Interviewer: The target is a Bacteroidota bacteriocin-protection protein of the YdeI/OmpD-associated family, or possibly one domain of it: MNKEEIEHFYPETKQHWREWLANNHLHKNAVWLIHFKKNSGKPSVAWTDAVDEALCFGWIDSKAVTIDTDSYKQFYTKRKPKSTWSQVNKDKVERLIADGKMKEAGLKCIEIAKQNGSWTILDCIDALEIPKELELAFASNDGSKEKFEALSKSKRKLMLYNLMVAKTEVTKSKRIAEILELIK

The starting design is a 92-residue minibinder: GEKRVSPYLELEISEDEEGFILKATVYDKGGEPVYTAYIRIKSEEKLDRFVEDLEEFAEMLEEVYKSTGMDIGEEYMVELYKDAIEELEEEN

Here is the predicted structure of the unmutated complex.
């Protein structure tokens, strides 16, 4: 376990969060962002504004943890090079670029994603494109492709996502076997 | 009754003179509802199947979410839940 304590930061406004990112995004790796709920009466950056500012600096939100009845904290880290890009996030960065808000670090994350394929992987999944390895598995299992195609669109997307983001060949093989078992 | 199927999906079943209403609510990480659908279902058999389909999908999504280190992204997760609900509406 890493013994370094992760900073907790309470931005009252979007500008306070942006200033923290501007000063810290290169040399810090993570922060817990404290949010107060709307009914608390305390000033707090809106969650959607916080995500937008993080995108500008190449950072991403993840898990949230309740602190008490009025507040929670949201974990923010540098975006990993192979993190996937949804159409919603692509639309956000297009808007942020047009508004002049994107920084070099955020643009670099986009460039890296385009170079390594992470920019388009969700587009392929949303189109229900079957990767070569799965096509070969279907060819070796008579009738399986038809059974896969008979599944709901949402289930197929989720199975394809799980397969396409696997990081090792062992995991890919396991997930292909799981698909074949589920559809038999 | 109400049942939270996952951190992001809640199902509520009610009955009226015409059959059943399945209310599906999708939540974001902050606990705000971001999508709500009402599906009118005439038979208990179809209701049970729709509930089971959504529960199965939610389990699959949670497993993928955990296995990917939460990289799937909340907004795409919400889209996937919305797609699953809309498919049942179209089937109905």
């Amino acid at each position: 376990m890493n013994k370094e304590e992760i900073e907790h930061f309470y931005p009252e406004t979007k500008q306070h969060w942006r200033e923290w990112l501007a000063n810290n995004h290169l040399h810090k790796n993570a922060v817990w962002l404290i949010h107060f709920k709307k009914n608390s009466g305390k000033p707090s950056v809106a969650w959607t504004d916080a995500v937008d500012e993080a995108l500008c600096f190449g950072w991403i939100d993840s898990k949230a943890v309740t602190i008490d009845t009025d507040s929670y904290k949201q974990f923010y880290t540098k975006r990993k090079p192979k993190s996937t890009w949804s159409q919603v996030n692509k639309d956000k960065v297009e808007r942020l670029i047009a508004d002049g808000k994107m920084k070099e670090a955020g643009l670099k994350c986009i460039e890296i994603a385009k170079q390594n394929g992470s920019w388009t992987i969700l587009d392929c999944i949303d189109a229900l494109e079957i990767p070569k390895e799965l096509e070969l598995a279907f060819a070796s299992n008579d009738g399986s492709k038809e059974k896969f195609e008979a599944l709901s669109k949402s289930k197929r997307k989720l199975m394809l996502y799980n397969l396409m983001v696997a990081k090792t060949e062992v995991t890919k093989s396991k997930r292909i076997a799981e698909i074949l078992e589920l559809i038999k | 009754g109400e049942k939270r199927v996952s951190p992001y999906l809640e199902l509520e079943i009610s009955e009226d003179e015409e059959g059943f209403i399945l209310k599906a609510t999708v939540y974001d990480k902050g606990g705000e509802p971001v999508y709500t659908a009402y599906i009118r279902i005439k038979s208990e058999e179809k209701l049970d199947r729709f509930v089971e389909d959504l529960e199965e999908f939610a389990e699959m999504l949670e497993e993928v979410y955990k296995s990917t280190g939460m990289d799937i992204g909340e907004e795409y997760m919400v889209e996937l839940y919305k797609d699953a609900i809309e498919e049942l509406e179209e089937e109905n």

How does it sit?

Designer: The structures and effects discussed here are computed: plausible, but untested by experiment. The binder's first helix lays F57, M60, L61 and V64 against the target helix bearing L158. Its second helix reaches target W47, V88, L122 and K157, while its loops meet the target strand around D61 and K63.

Interviewer: The first substitution is G73S, in the loop before the second helix, where glycine makes no steady contact with the target. What happens?

Designer: It is predicted to be beneficial and becomes the template, the design that later substitutions build on. Serine rests against target I60. Binder E74 and E75 gain hydrogen bonds to target D61 and N89, although I72 and Y76 lose theirs. A less flexible residue may help seat the start of the helix.

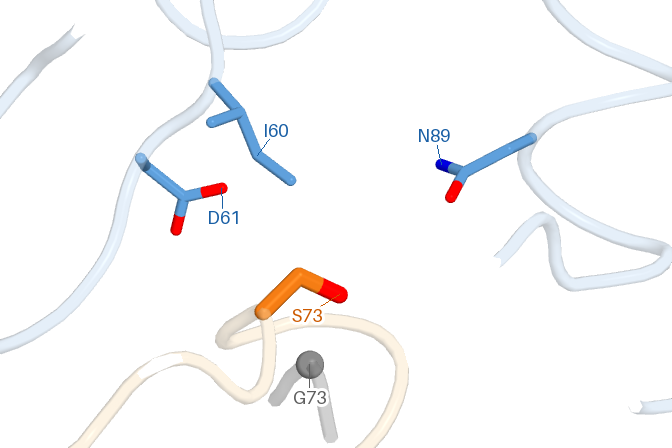
G73S near target I60, D61 and N89, with the old side chain gray, the new one orange and target residues blue. Only one of the repeated predictions is pictured each time, with dashes for its possible hydrogen bonds; the text goes by what most predictions agree on, which may be fewer bonds.

Interviewer: Next is G31D+T68M+E87D. Loop residue G31 has no lasting contact, T68 on the first helix grazes target N162 and V165, and E87 on the second lies against target S152 and K153, hydrogen-bonding to K153 and S154.

Designer: The combination is predicted to be beneficial, so all three carry forward. D31 forms a salt bridge with target K37, and M68 packs against V165. The shorter D87 still touches K153 but gives up the hydrogen bonds. The new charge pair and nonpolar contact may outweigh that loss, though no single substitution can take the credit.

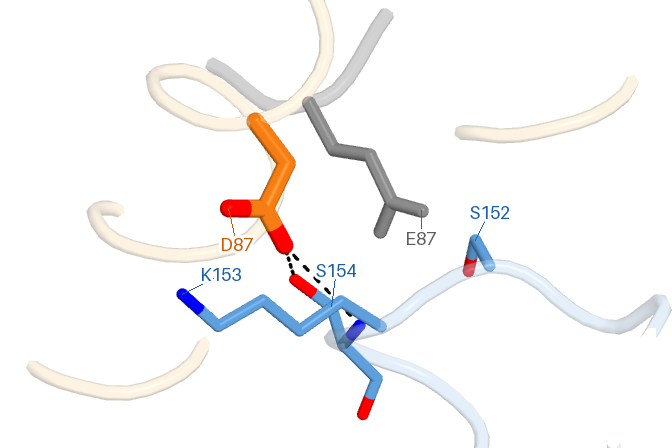
E87D beside target S152, K153 and S154.

Interviewer: What about L61W? That leucine, on the first helix, rests on target L158.

Designer: It is predicted to be strongly deleterious. Tryptophan touches both L158 and Y161, but the binder's N-terminal residues lose their contacts with target V65, T66 and K73. The bulky ring may disturb the seating, so touching more of the target locally need not help.

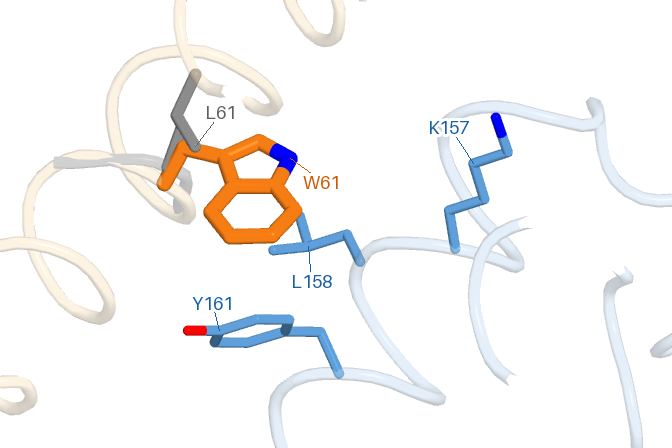
L61W near target K157, L158 and Y161, with the old binder laid onto the new pose.

Interviewer: And F57N+Y76E? F57 covers target S154, K155 and L158, while Y76, on the second helix, lies against S86, L122 and Y161.

Designer: That pair is predicted to be strongly deleterious, and no reliable binding arrangement emerges. Each helix trades an aromatic ring for a smaller polar group, probably poorly suited to the target's leucines. Either substitution or both could be responsible.

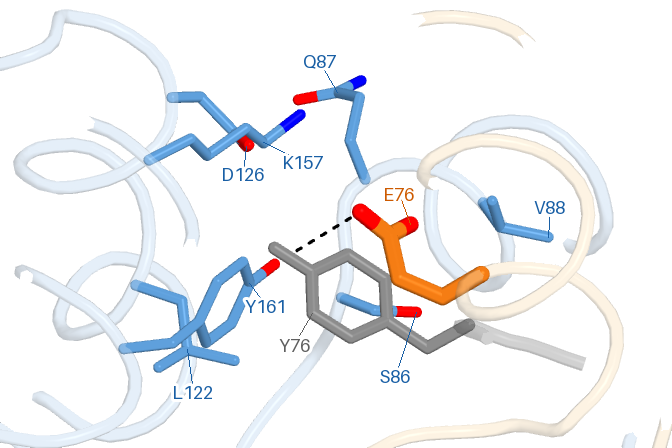
Y76E with target residues including S86, L122 and Y161.

Interviewer: How does E74R fare? This glutamate starts the second helix, touching target S62 and K63 and hydrogen-bonding to the backbone of A64.

Designer: A strongly deleterious effect is predicted. The binder shifts, arginine touches only S62, and the N-terminal contacts disappear. Arginine cannot accept a backbone hydrogen bond as glutamate can, and its length and positive charge may fit poorly beside target K63.

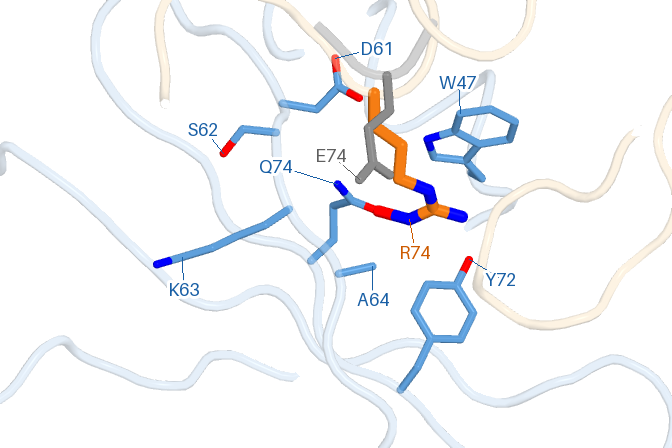
E74R beside target S62, K63 and A64.

Interviewer: Now D53E+E79L+D83S. D53, on the first helix, pairs with target K155. On the second, E79 hydrogen-bonds to target S86 and touches V88, and D83 pairs with K157.

Designer: Together they are predicted to be strongly deleterious, leaving the binder's placement uncertain. D53E keeps its charge, but the others remove acids facing a lysine-rich target, and leucine's side chain cannot hydrogen-bond. Those losses are plausible causes, though neither is isolated.

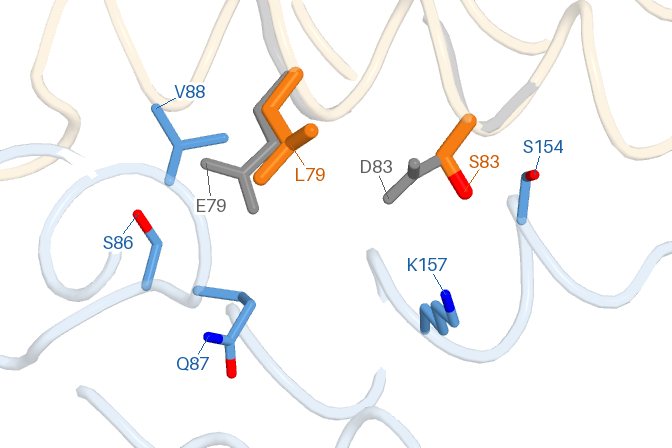
E79L+D83S near target S86, V88 and K157, with the variant laid onto the earlier design's pose.

Interviewer: What of M60T+Y76S? M60 reaches from the first helix to target K155, L158 and M159, and Y76 again meets S86, L122 and Y161.

Designer: This design is predicted to be strongly deleterious, with no dependable model of the complex. Both replacements are short and polar and probably leave nonpolar surface uncovered. Y76 is a recurring suspect, but each of its substitutions comes with another change.

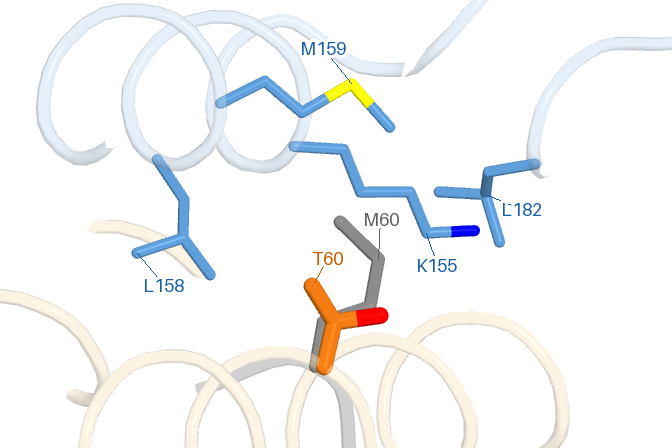
M60T near target K155, L158 and M159, with the variant laid onto the earlier design's pose.

Interviewer: Then comes S67R, late in the first helix, where serine only brushes target N162 and R175.

Designer: It is predicted to be beneficial and joins the template. Arginine reaches target E178 to form a salt bridge, which apparently outweighs having the like charge of R175 nearby. Contacts also change elsewhere: the N-terminal ones go, while binder K29 settles against target V65 and T66. Losing those N-terminal contacts is therefore not necessarily costly.

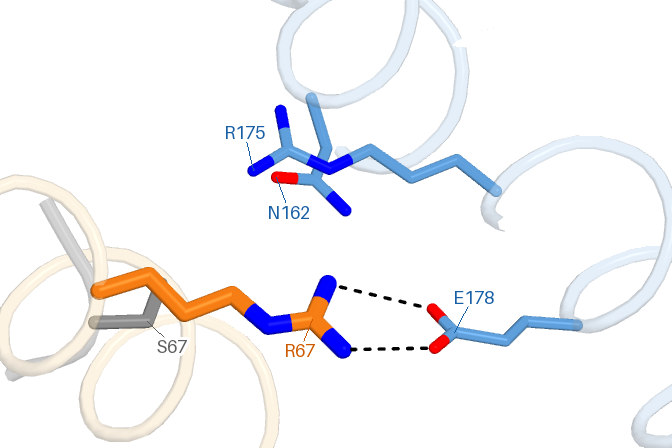
S67R with target N162, R175 and E178.

Interviewer: What does F57I do? In this template, the phenylalanine lies against target S154 and L158.

Designer: It is predicted to be strongly deleterious. Isoleucine still touches both, as well as K155, so the local contacts do not explain the size of the effect. Binder V64 does lose target L158. Perhaps a flat ring seats the helix in a way that a branched side chain cannot.

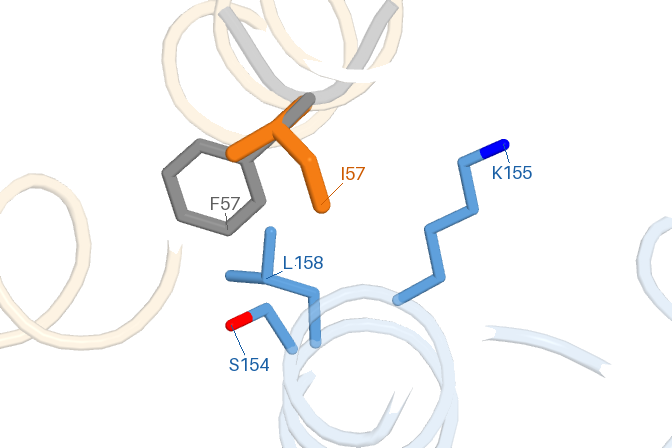
F57I beside target S154, K155 and L158.

Interviewer: Consider Y65P+E74Y. Y65, on the first helix, touches target K63. E74 lies along target S62 to A64, with hydrogen bonds to D61 and A64.

Designer: The prediction is strongly deleterious, and the binder has no well-defined placement. Proline tends to break helices, and tyrosine may crowd the target strand. Their effects cannot be separated.

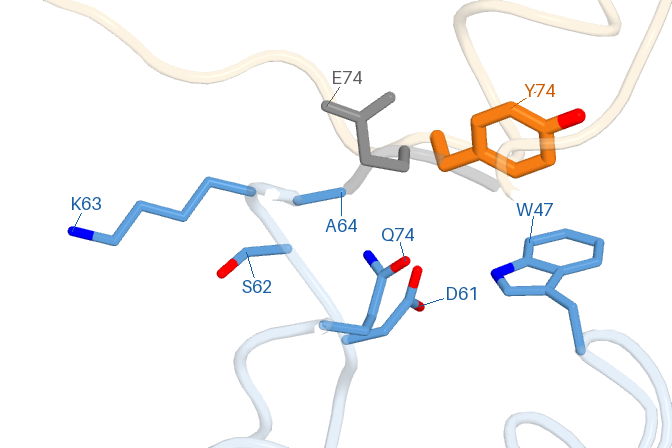
E74Y near target D61, S62, K63 and A64.

Interviewer: And F57E, again replacing the ring that rests on target S154 and L158?

Designer: This too is predicted to be strongly deleterious. Glutamate hydrogen-bonds to S152 and S154 and touches K155, but leaves L158, and binder D53 loses its salt bridge to K155. Taken with F57I, this suggests that neither polar contacts nor hydrophobicity alone replaces phenylalanine's shape.

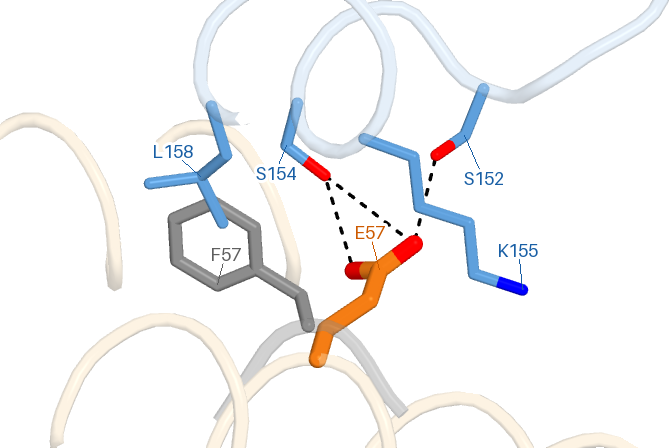
F57E with target S152, S154, K155 and L158.

Interviewer: Next is E32I, in a loop where glutamate leans on target K38.

Designer: It is predicted to be neutral, and the template stays. Isoleucine also leans on K38, suggesting that this contact needs no charge. The neighbouring salt bridge from binder D31 to target K37 disappears without evident cost.

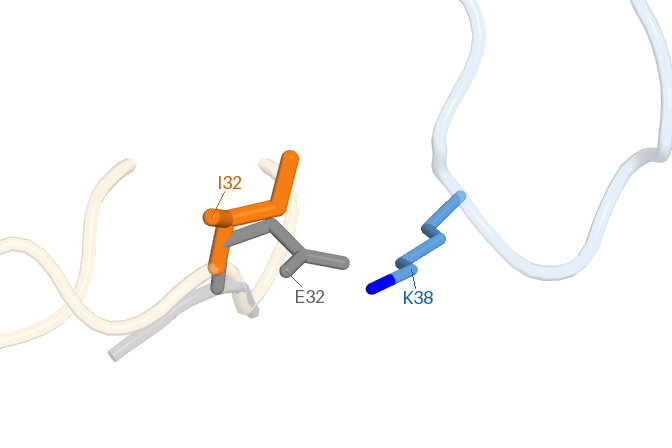
E32I beside target K38.

Interviewer: What about K29P+I72G, both in loops? K29 touches target A64, V65, T66 and Y72, while I72 only skims D61 to K63 and Y161.

Designer: The pair is predicted to be beneficial and becomes the new template. P29 nestles against target W47, A64 and Y72, and G72 stays in light contact with the strand. Proline's ring often suits aromatic neighbours, and glycine may let its loop turn more easily. Either could account for the gain.

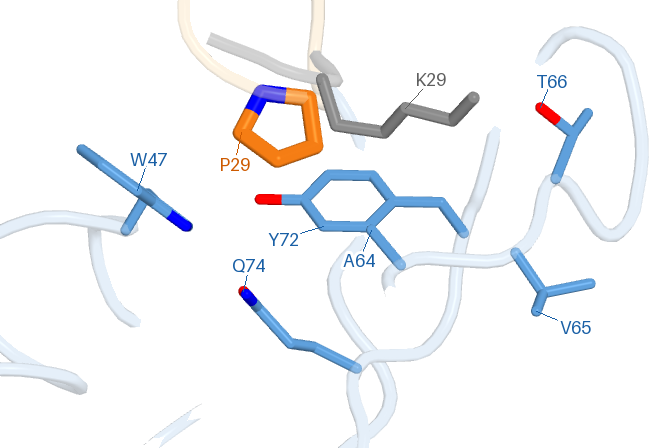
K29P among target residues including W47, A64 and Y72.

Interviewer: How about A84V, on the second helix, where alanine is just within reach of target S154?

Designer: A neutral result is predicted, so it is not kept. Valine packs against S154 and binder D87 gains a hydrogen bond there, but the salt bridges from D53 to target K155 and from D87 to K157 vanish. The gains and losses may cancel.

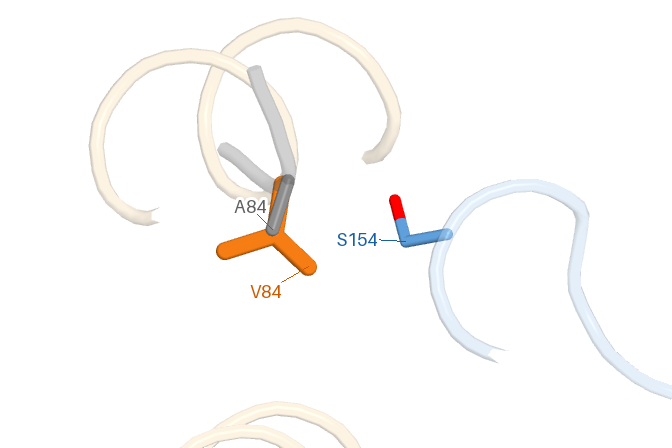
A84V beside target S154.

Interviewer: And M68L? The methionine now lies against target Y161 and V165.

Designer: That is predicted to be neutral, and methionine stays. Leucine keeps V165 while losing Y161, so either nonpolar side chain seems adequate at this end of the helix.

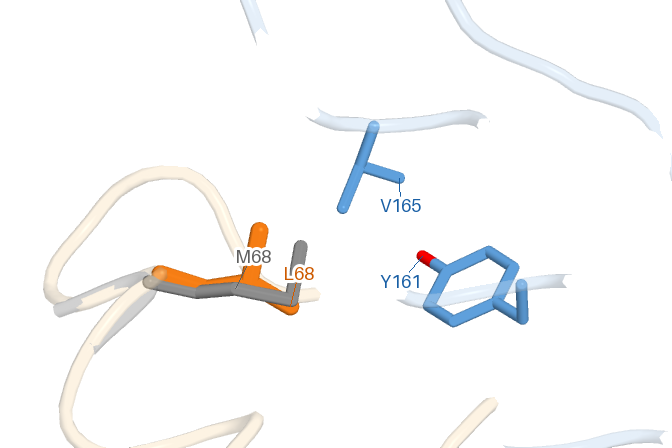
M68L with target Y161 and V165.

Interviewer: Now M70D+E74S. Loop residue M70 touches target W32, K63 and F75, and its backbone hydrogen-bonds to S62. E74 still engages D61 to A64.

Designer: The combination is predicted to be neutral and is not adopted. D70 keeps F75 and forms a salt bridge with the target's K3. S74 retains the backbone bond to D61 and hydrogen-bonds to target S62 and Q74. New polar contacts may compensate for lost packing. At least alongside D70, position 74 can do without a negative charge.

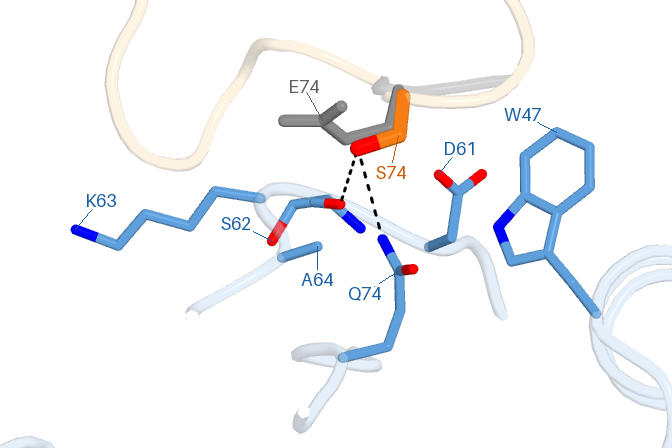
E74S with target residues including D61, S62 and Q74.

Interviewer: What happens with E32D, at the loop position touching target K38?

Designer: It is predicted to be neutral, leaving the template as it is. Aspartate keeps the K38 contact. Since isoleucine does too, this position appears undemanding.

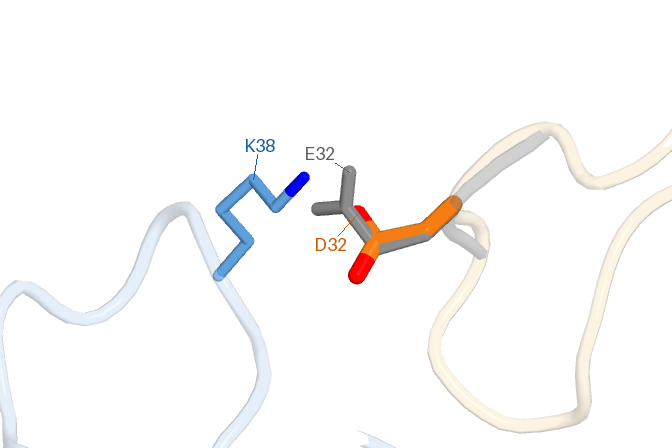
E32D beside target K38.

Interviewer: And R67K+E74S+E79G? R67 pairs with target E178, E74 lies along D61 to A64, and E79 hydrogen-bonds to S86 and touches V88.

Designer: This design is predicted to be deleterious. K67 scarcely reaches E178, G79 makes no steady contact, and binder S73 loses target I60. S74 bonds as it does in the neutral design, so suspicion falls on the shorter lysine and on glycine, which can also loosen a helix. Neither is tested alone.

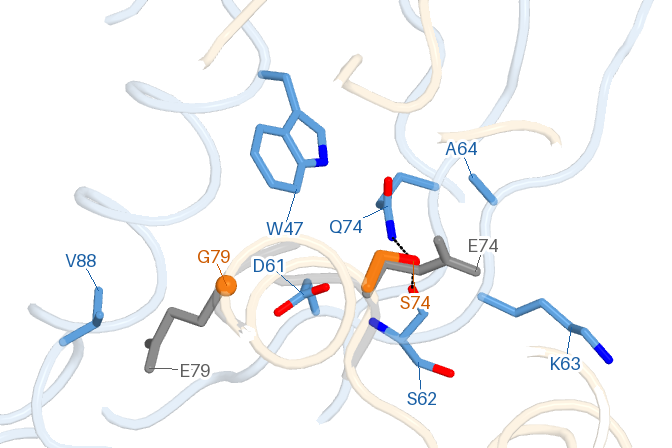
E74S+E79G near target D61, S62, Q74 and V88.

Interviewer: Which design is best overall?

Designer: The template carrying K29P+G31D+S67R+T68M+I72G+G73S+E87D. It is predicted to be much better than the start, with a confidently modelled interface: GEKRVSPYLELEISEDEEGFILKATVYDPGDEPVYTAYIRIKSEEKLDRFVEDLEEFAEMLEEVYKRMGMDGSEEYMVELYKDAIEDLEEEN

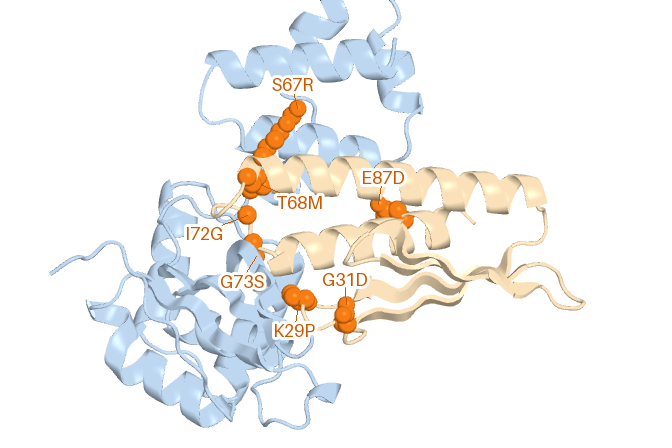
The final complex, with the target pale blue, the binder pale orange and side chains differing from the start as orange spheres.

Interviewer: So what does this target want from a binder?

Designer: The predictions favor a closely fitted nonpolar face around target L158: phenylalanine at binder position 57, leucine at 61, and M60 and V64 alongside, with methionine or leucine at 68 against target V165. They favor arginine at 67 to reach target E178, serine at 73 against I60, and a hydrogen-bonding glutamate or perhaps serine at 74 along the strand.

From combined substitutions, they more tentatively favor P29 against the target's aromatic rings, G72 in the loop, Y76 against target L122 and Y161, E79 beside S86, and acids facing K37, K155 and K157. Position 32 is permissive.

They disfavor isoleucine or glutamate at 57, tryptophan at 61 and arginine at 74, and they caution against small polar residues at 60 and 76 or proline and glycine within the helices.